Mutating a minibinder against a bacterial Fe2OG dioxygenase domain-containing protein

Target, a bacterial Fe2OG dioxygenase domain-containing protein: MSSLLMLNSEPCQRHQLPDGELFYYPQWVSDPPSLFEHLQQTIPWRQDWISLYGKRHPLPRLTAWYGDPGAAYTYSGIAMAPQPWTPTLARLKAALESVAGVPFNSVLLNYYRHGRDSMGWHSDDEPELGPNPVIASLSLGGSRRFVLRHKSKPQLAKLDLTLASGSLLIMAAATQHHWQHRVPKTTKPVAPRINLTFRCIHRQSPENFTD

Starting minibinder: DDDEIFVLSPEERQELQDKIDKLLKRGILDDLDEDEREYFLNALNRFKNKEITSEDVVDLALIARDYDFDDN

Predicted starting complex, target first:
Amino acid sequence: MSSLLMLNSEPCQRHQLPDGELFYYPQWVSDPPSLFEHLQQTIPWRQDWISLYGKRHPLPRLTAWYGDPGAAYTYSGIAMAPQPWTPTLARLKAALESVAGVPFNSVLLNYYRHGRDSMGWHSDDEPELGPNPVIASLSLGGSRRFVLRHKSKPQLAKLDLTLASGSLLIMAAATQHHWQHRVPKTTKPVAPRINLTFRCIHRQSPENFTD
Amino acid sequence: DDDEIFVLSPEERQELQDKIDKLLKRGILDDLDEDEREYFLNALNRFKNKEITSEDVVDLALIARDYDFDDN
């Protein structure tokens, strides 16, 4: 059997949240080190930038974006298009669609080189994702904390997960509408981590873009 | 070396100071774990000493954006 495909949907750890739902598969990839090494070496990692105080600064992570041609969008008048699926990413997509029960047409890869790399509080709640988007998050390499907080109910405890190599987290139901998530920085020694975030980006009618 | 130290105008410095003060008032130090707090306090110290780096600017700005824009 291919070591890149999920071979066992059990044990699945279901987390029923207020206003959300998570499914965690701690050992979804059977050979995480081989998949990590392949992706580390073959993905054309990019440095993204942010403009602050009149200068461009590097964001604290590297990225790559793959998907269907229909997942393209425009940013600041510039068309943005994902790279075409590779054979490895296409096989992962198909396996994840089987587990999640929904199609995916986009994957964002995030590469955390060290503990100073991070991802701030956000939700995957862009209008293009539609209501109740199902997000499949595959992790490889070094373990990193993944923290969720409720957007409007601060009295609710944060959920603090450690996403291990080869693990799959599916965020479902209304989670993206009510919860934010992040990958905090750490001073502890950590190995590099690759995260693959699979999503379904829907096309909007052009008529909906009138000002 | 030159890229590590980022020069802020007086207006930009005041704007960043105001964001830091707001974060501290909202209890950011209690919300951060020990590792994140170490990064934040080191960035703040470099800011006070006019030794802020490009990485510090990004860290402080992203934290401020997260906590300023996530009040629901």

All structures and all gains or losses in binding described here were computed, and none was checked by experiment.

1. The starting binder received E12Y, E15D and A61V, and the design came out ahead in the prediction. Binder Y12 lay against target Y53, as the glutamate had. Where E15 had only grazed that ring, D15 packed and hydrogen-bonded there, while V61 kept alanine's contact with target L52 and also reached Y53. Binder L16 joined in with packing and a backbone hydrogen bond. A closer fit around the target tyrosine probably helped, though no single mutation can be credited. All three were carried forward as the parent.

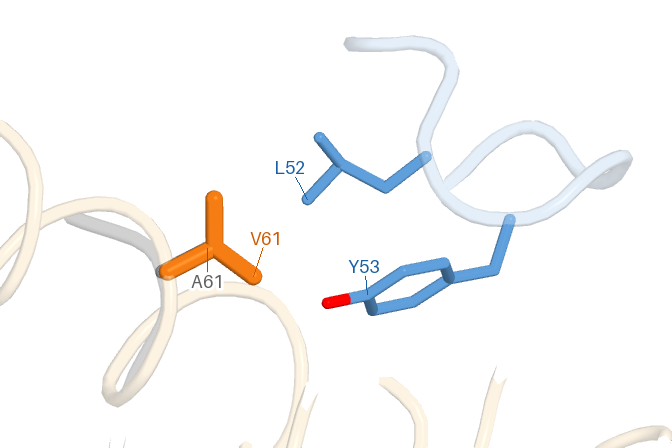
Binder A61V beside target L52 and Y53, with the old side chain gray, the new one orange and target residues blue. In every panel, a dashed line is a polar contact in that particular model; only those that persist from model to model count as bonds in the text.

2. D3N with E36K was strongly disfavored by the calculation, and the binder could not be placed reliably. In the parent, D3 had no lasting target contact, whereas E36 formed a salt bridge with target R182 and rested against P184. Putting a positive charge opposite that arginine is the likeliest cause.

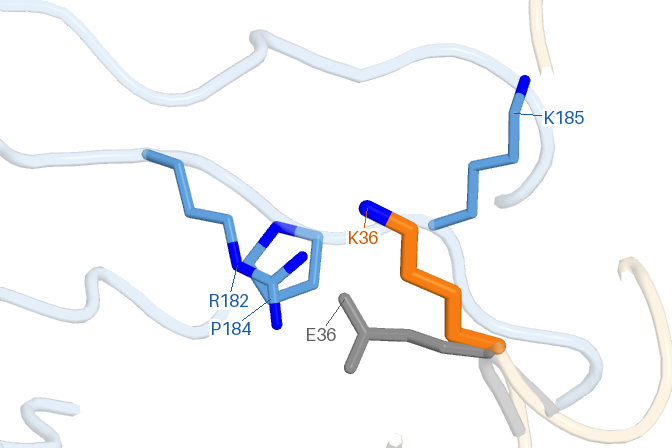
Binder E36K with target R182, P184 and K185.

3. Pairing D3N with E55D was predicted to be neutral, so the parent was kept. Binder position 3 stayed off the interface. E55 had formed salt bridges with target R116 and K185; the shorter D55 kept the one to R116 and added a backbone hydrogen bond there, while binder D59 gained its own bridge to R116. These changes may have roughly canceled.

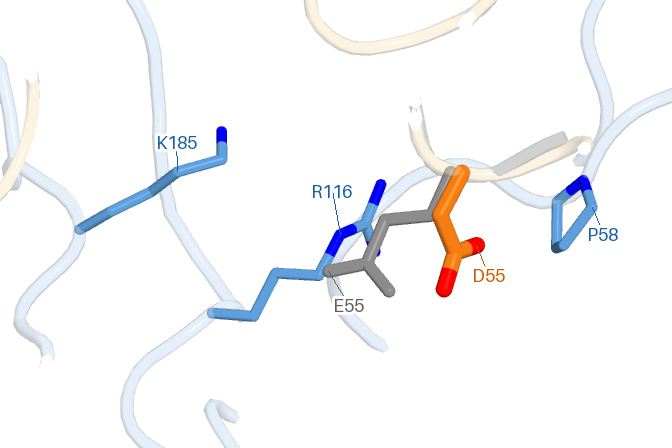
Binder E55D with target P58, R116 and K185.

4. The design carrying D3E, Y67M and D70F came out level with the parent in the prediction and was not adopted. Binder positions 3 and 67 made no persistent contact before or after. Position 70 exchanged a salt bridge with target R149 for packing against R149 and P154, and binder F69 reached target Q180. The added packing plausibly offset the lost charge pair.

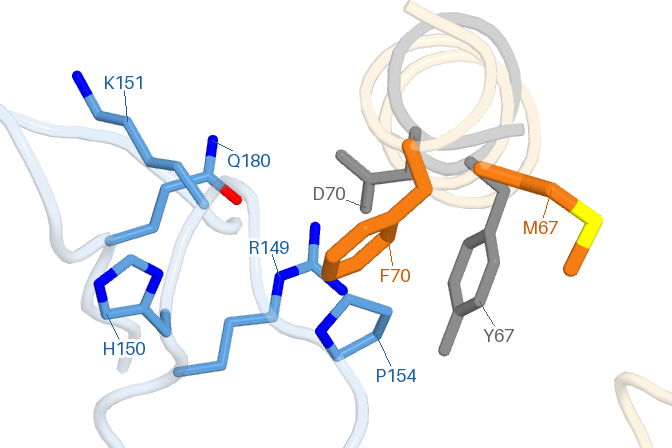
Binder D70F and Y67M, with target residues including R149, P154 and Q180.

5. With F6L, K19L and S54Y, the design was much less likely to bind, by the model. Binder F6 had touched target Y53, K55 and H57, but the smaller leucine held none of them. Y54 lay against target P58 in place of serine's hydrogen bond to H57. Although L19 made fuller contact with target Y53 than lysine had, the binder shifted, and its L8 packing, Y12 packing and D15 hydrogen bond to that residue were lost. Removing one ring and adding another near target H57 may have upset the fit.

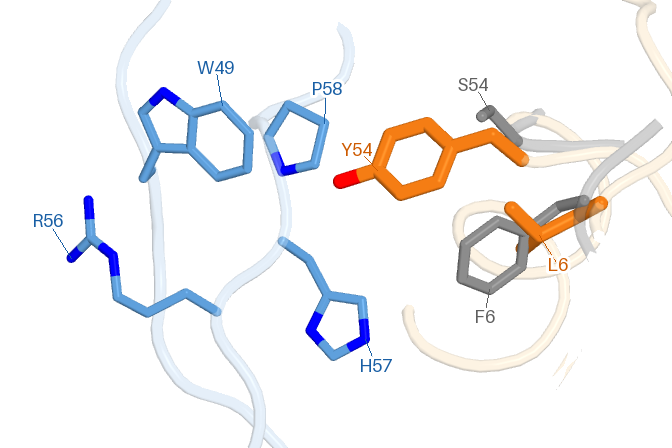
Binder F6L and S54Y with target W49, R56, H57 and P58, the old binder overlaid on the new pose.

6. L8F plus Y39Q was predicted to be deleterious. Binder F8 met target Y53 just as leucine had. Y39, however, had spread across target R116, K185, T186 and T187 and hydrogen-bonded to the T186 backbone, whereas Q39 touched only T187. The salt bridge from binder D35 to target K188 also disappeared. Glutamine probably could not replace the broad face of the ring.

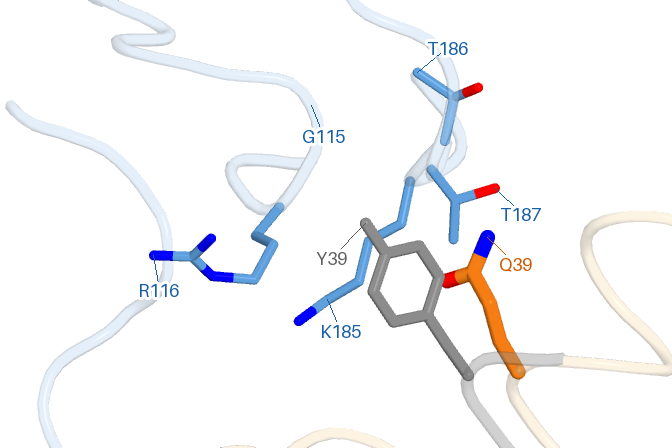
Binder Y39Q with target G115, R116, K185, T186 and T187.

7. The combination of S54I and V58L fell far behind the parent in the prediction. Binder I54 packed against target L52 and H57 but gave up serine's hydrogen bond to H57. L58 kept valine's H57 contact and extended to target L52 and P60. Meanwhile binder F6 and V57 both lost touch with H57, which suggests that the larger side chains crowded their neighbors away from the histidine.

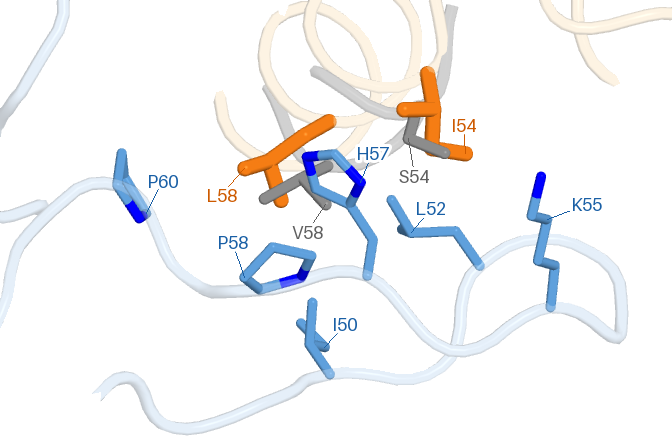
Binder V58L and S54I among target residues including L52, H57 and P60.

8. The calculation heavily disfavored Y39H, S54Y and R65I together. No trustworthy bound arrangement emerged, leaving only the parent's contacts as clues. Binder R65 had merely brushed target I50 and L52, but Y39 had hydrogen-bonded to the backbone of target T186, and S54 to target H57. Disturbing both patches at once could account for the result.

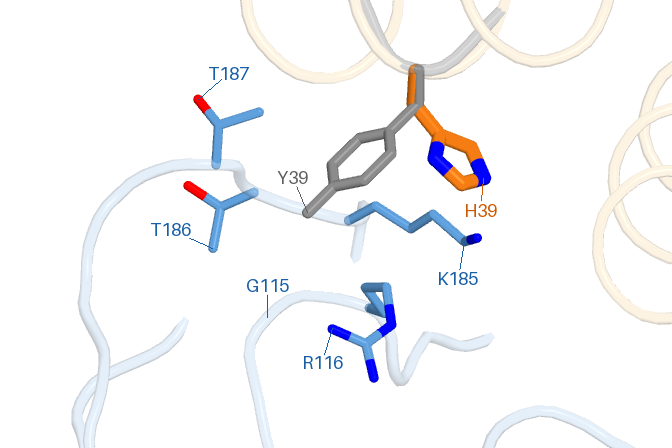
Binder Y39H with target R116, K185, T186 and T187, the variant overlaid on the parent's pose.

9. L16I, K19V and R65D were predicted to be strongly deleterious as a set. Binder I16 lost leucine's packing and backbone hydrogen bond with target Y53, although V19 now leaned on that ring. D65 lacked even arginine's faint contact with target I50 and L52. The binder moved, taking its F6 and L8 off Y53 and bringing Y12 to target K55 and H57. Two beta-branched residues may have suited the first helix poorly, but the charge reversal at 65 could also have contributed.

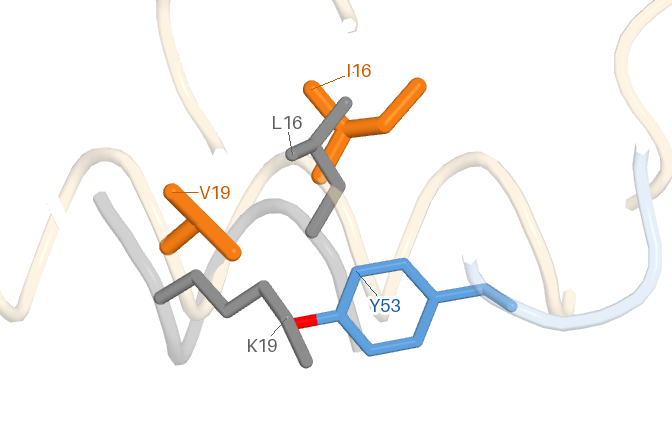
Binder L16I and K19V with target Y53.

10. Introducing E38N, E55T and R65S made binding less likely, by the model. Binder E38 had rested on target T187, E55 had paired with target R116 and K185, and R65 had lightly touched target I50 and L52. None of the shorter, uncharged replacements kept a stable contact. The missing salt bridges seem the most costly loss, though they were not tested alone.

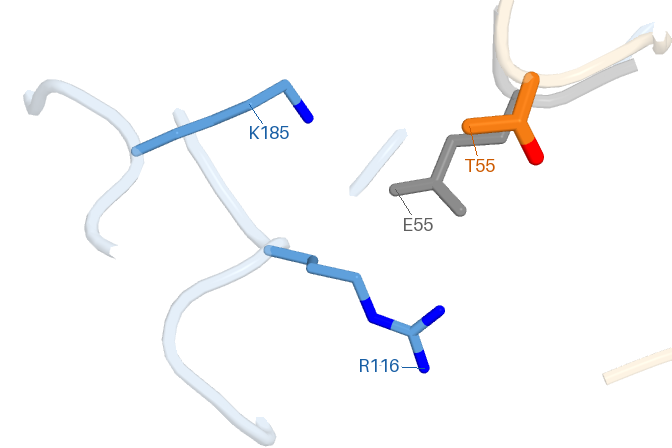
Binder E55T with target R116 and K185.

11. A design with L8M, E55Q and D66N came out far behind in the prediction. Binder M8 left target Y53, and the F6 packing and the D15 and L16 hydrogen bonds there went too. Q55 still touched target R116 but had no charge to pair with it or with K185. N66 retained aspartate's packing and hydrogen bond at target W121 and added contact with Q180, so the first two mutations look more responsible.

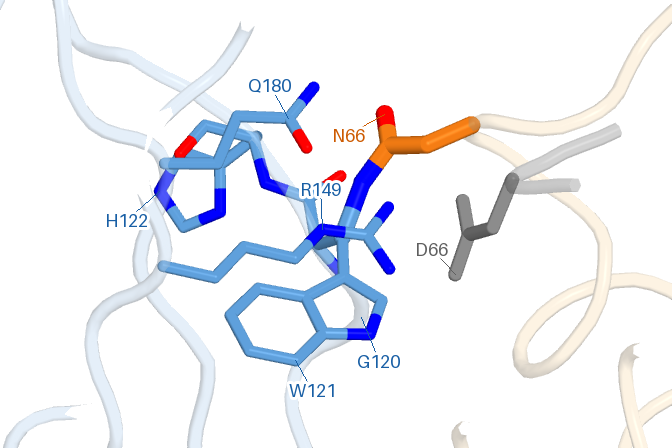
Binder D66N with target G120, W121, H122, R149 and Q180.

12. L16V, D59E and D66Y were jointly disfavored by the calculation. Binder V16 still touched target Y53 but lacked the backbone hydrogen bond seen with leucine, and E59 preserved the salt bridge to target K185. Y66 lay against target W121 and H122, trading aspartate's hydrogen bond to the W121 backbone for one from its own backbone to target R149. The lost hydrogen bonds may have mattered, but the contacts single out no clear cause.

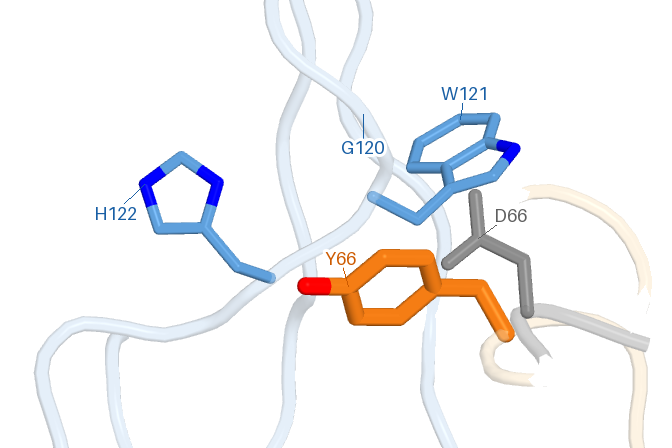
Binder D66Y with target G120, W121 and H122.

13. The prediction put F6W, D35P and E55Q behind the parent. Binder W6 kept phenylalanine's partners, target Y53, K55 and H57. P35 touched target T186 and K188 but could not reproduce aspartate's hydrogen bonds to T186 and T187 or its salt bridge to K188. Q55 lost the bridges to target R116 and K185 and only skimmed P60. Removing two acids from this basic surface is a likelier explanation than the larger ring.

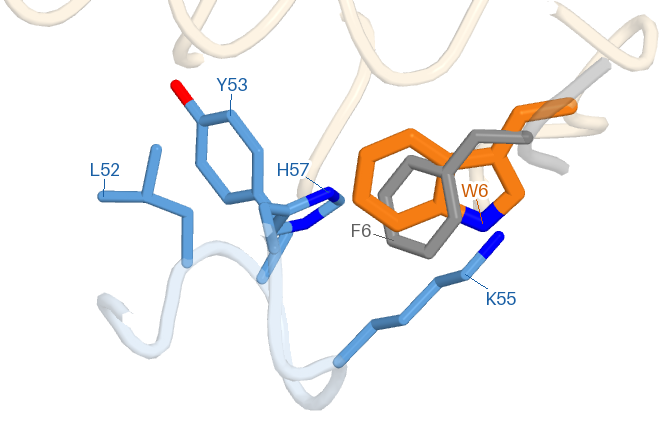
Binder F6W with target L52, Y53, K55 and H57.

14. After L8Y, Y12R and R65W, the model rated binding far less likely. Binder Y8 and R12 both stayed on target Y53, adding K55 and G54 respectively, while W65 sat against target R149 instead of near I50 and L52. The binder was repositioned, and target Y53 lost its packing with F6 and its hydrogen bonds with D15 and L16. The new contacts apparently did not compensate.

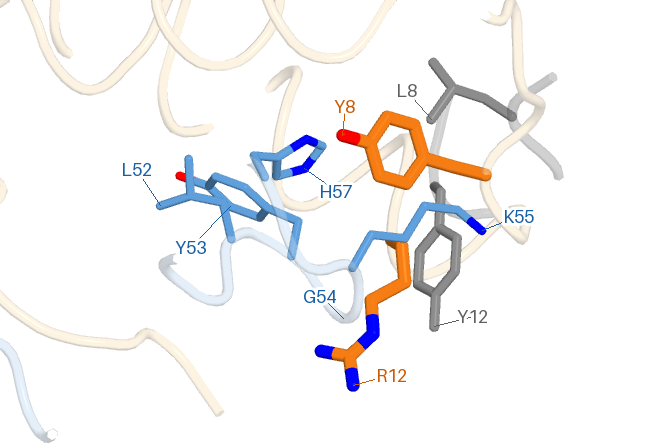
Binder Y12R and L8Y with target residues including Y53, G54 and K55.

15. R26H with E55D was predicted to be beneficial, and this design became the parent. As in design 3, binder D55 gave up the bridge to target K185, kept the one to R116 and added a backbone hydrogen bond there, while binder D59 also paired with R116. Position 26 had no sustained target contact as either residue. Since E55D had been neutral alongside D3N, the contacts do not explain why this pairing did better.

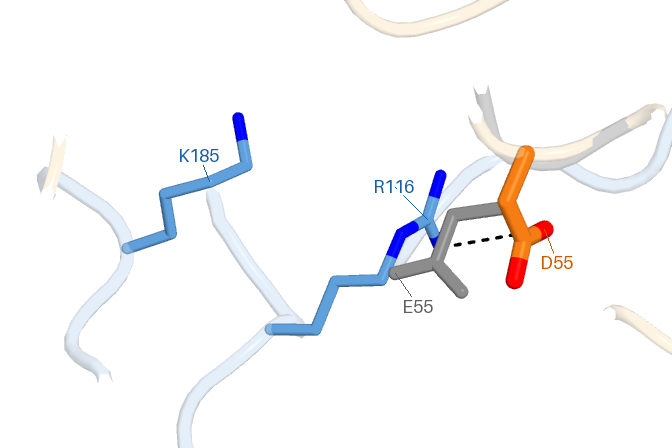
Binder E55D beside target R116 and K185.

16. Y39H and D59F, made on the new parent, were strongly disfavored by the calculation. Binder H39 only grazed target K185, losing tyrosine's broad packing and its hydrogen bond to the T186 backbone. F59 touched target K185 but could not replace aspartate's salt bridges to it and R116. The bridge from binder D35 to target K188 was lost as well. Both shape and charge complementarity probably suffered.

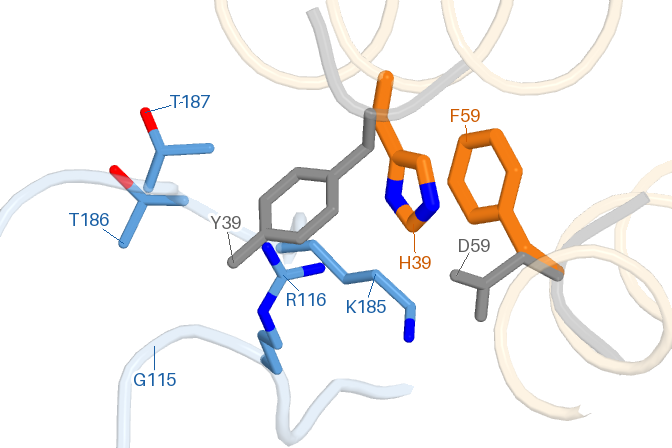
Binder Y39H and D59F with target G115, R116, K185, T186 and T187.

The best overall was design 15, carrying E12Y, E15D, R26H, E55D and A61V. It came out ahead of the starting binder in the prediction, with a confidently modelled interface.

Its sequence: DDDEIFVLSPEYRQDLQDKIDKLLKHGILDDLDEDEREYFLNALNRFKNKEITSDDVVDLVLIARDYDFDDN

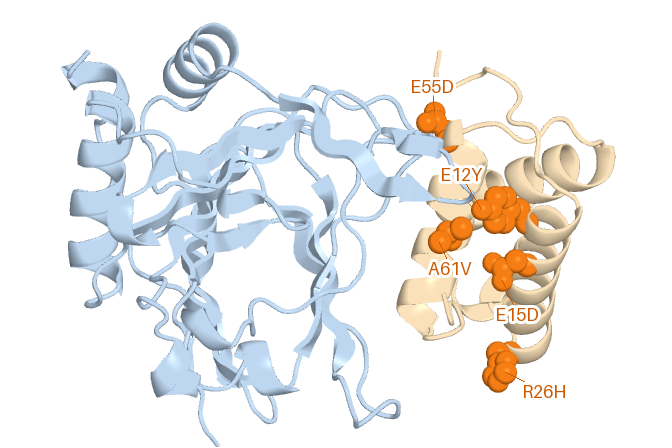
The whole final complex, with the target pale blue, the binder pale orange and side chains that differ from the start as orange spheres.

The predictions favor a binder that holds two main patches, although mutations were always tested in groups, so preferences at single positions are inferences. The first patch, around target L52, Y53 and H57, calls for close packing with well-placed hydrogen bonds. On the binder, that means an aromatic ring at 6, leucines at 8 and 16, tyrosine at 12, a hydrogen-bonding aspartate at 15, a small polar serine at 54, and compact valines at 57, 58 and 61.

The second patch is basic, and there the predictions favor acids around an aromatic anchor. Binder D33 pairs with target R145, D35 with K188, E36 with R182, D55 with R116, and D59 with R116 and K185. Among them, binder Y39 covers the target loop from K185 to T187 and hydrogen-bonds to its backbone. Binder D66 adds contacts with target W121 and R149.

By the model, it is best to avoid neutralizing or reversing the binder's acids at 35, 36, 55 and 59, replacing Y39 with a smaller polar residue, adding bulk at 54, or loosening the cluster around target Y53. Binder positions 3, 26, 67 and 70 tolerated the substitutions tried.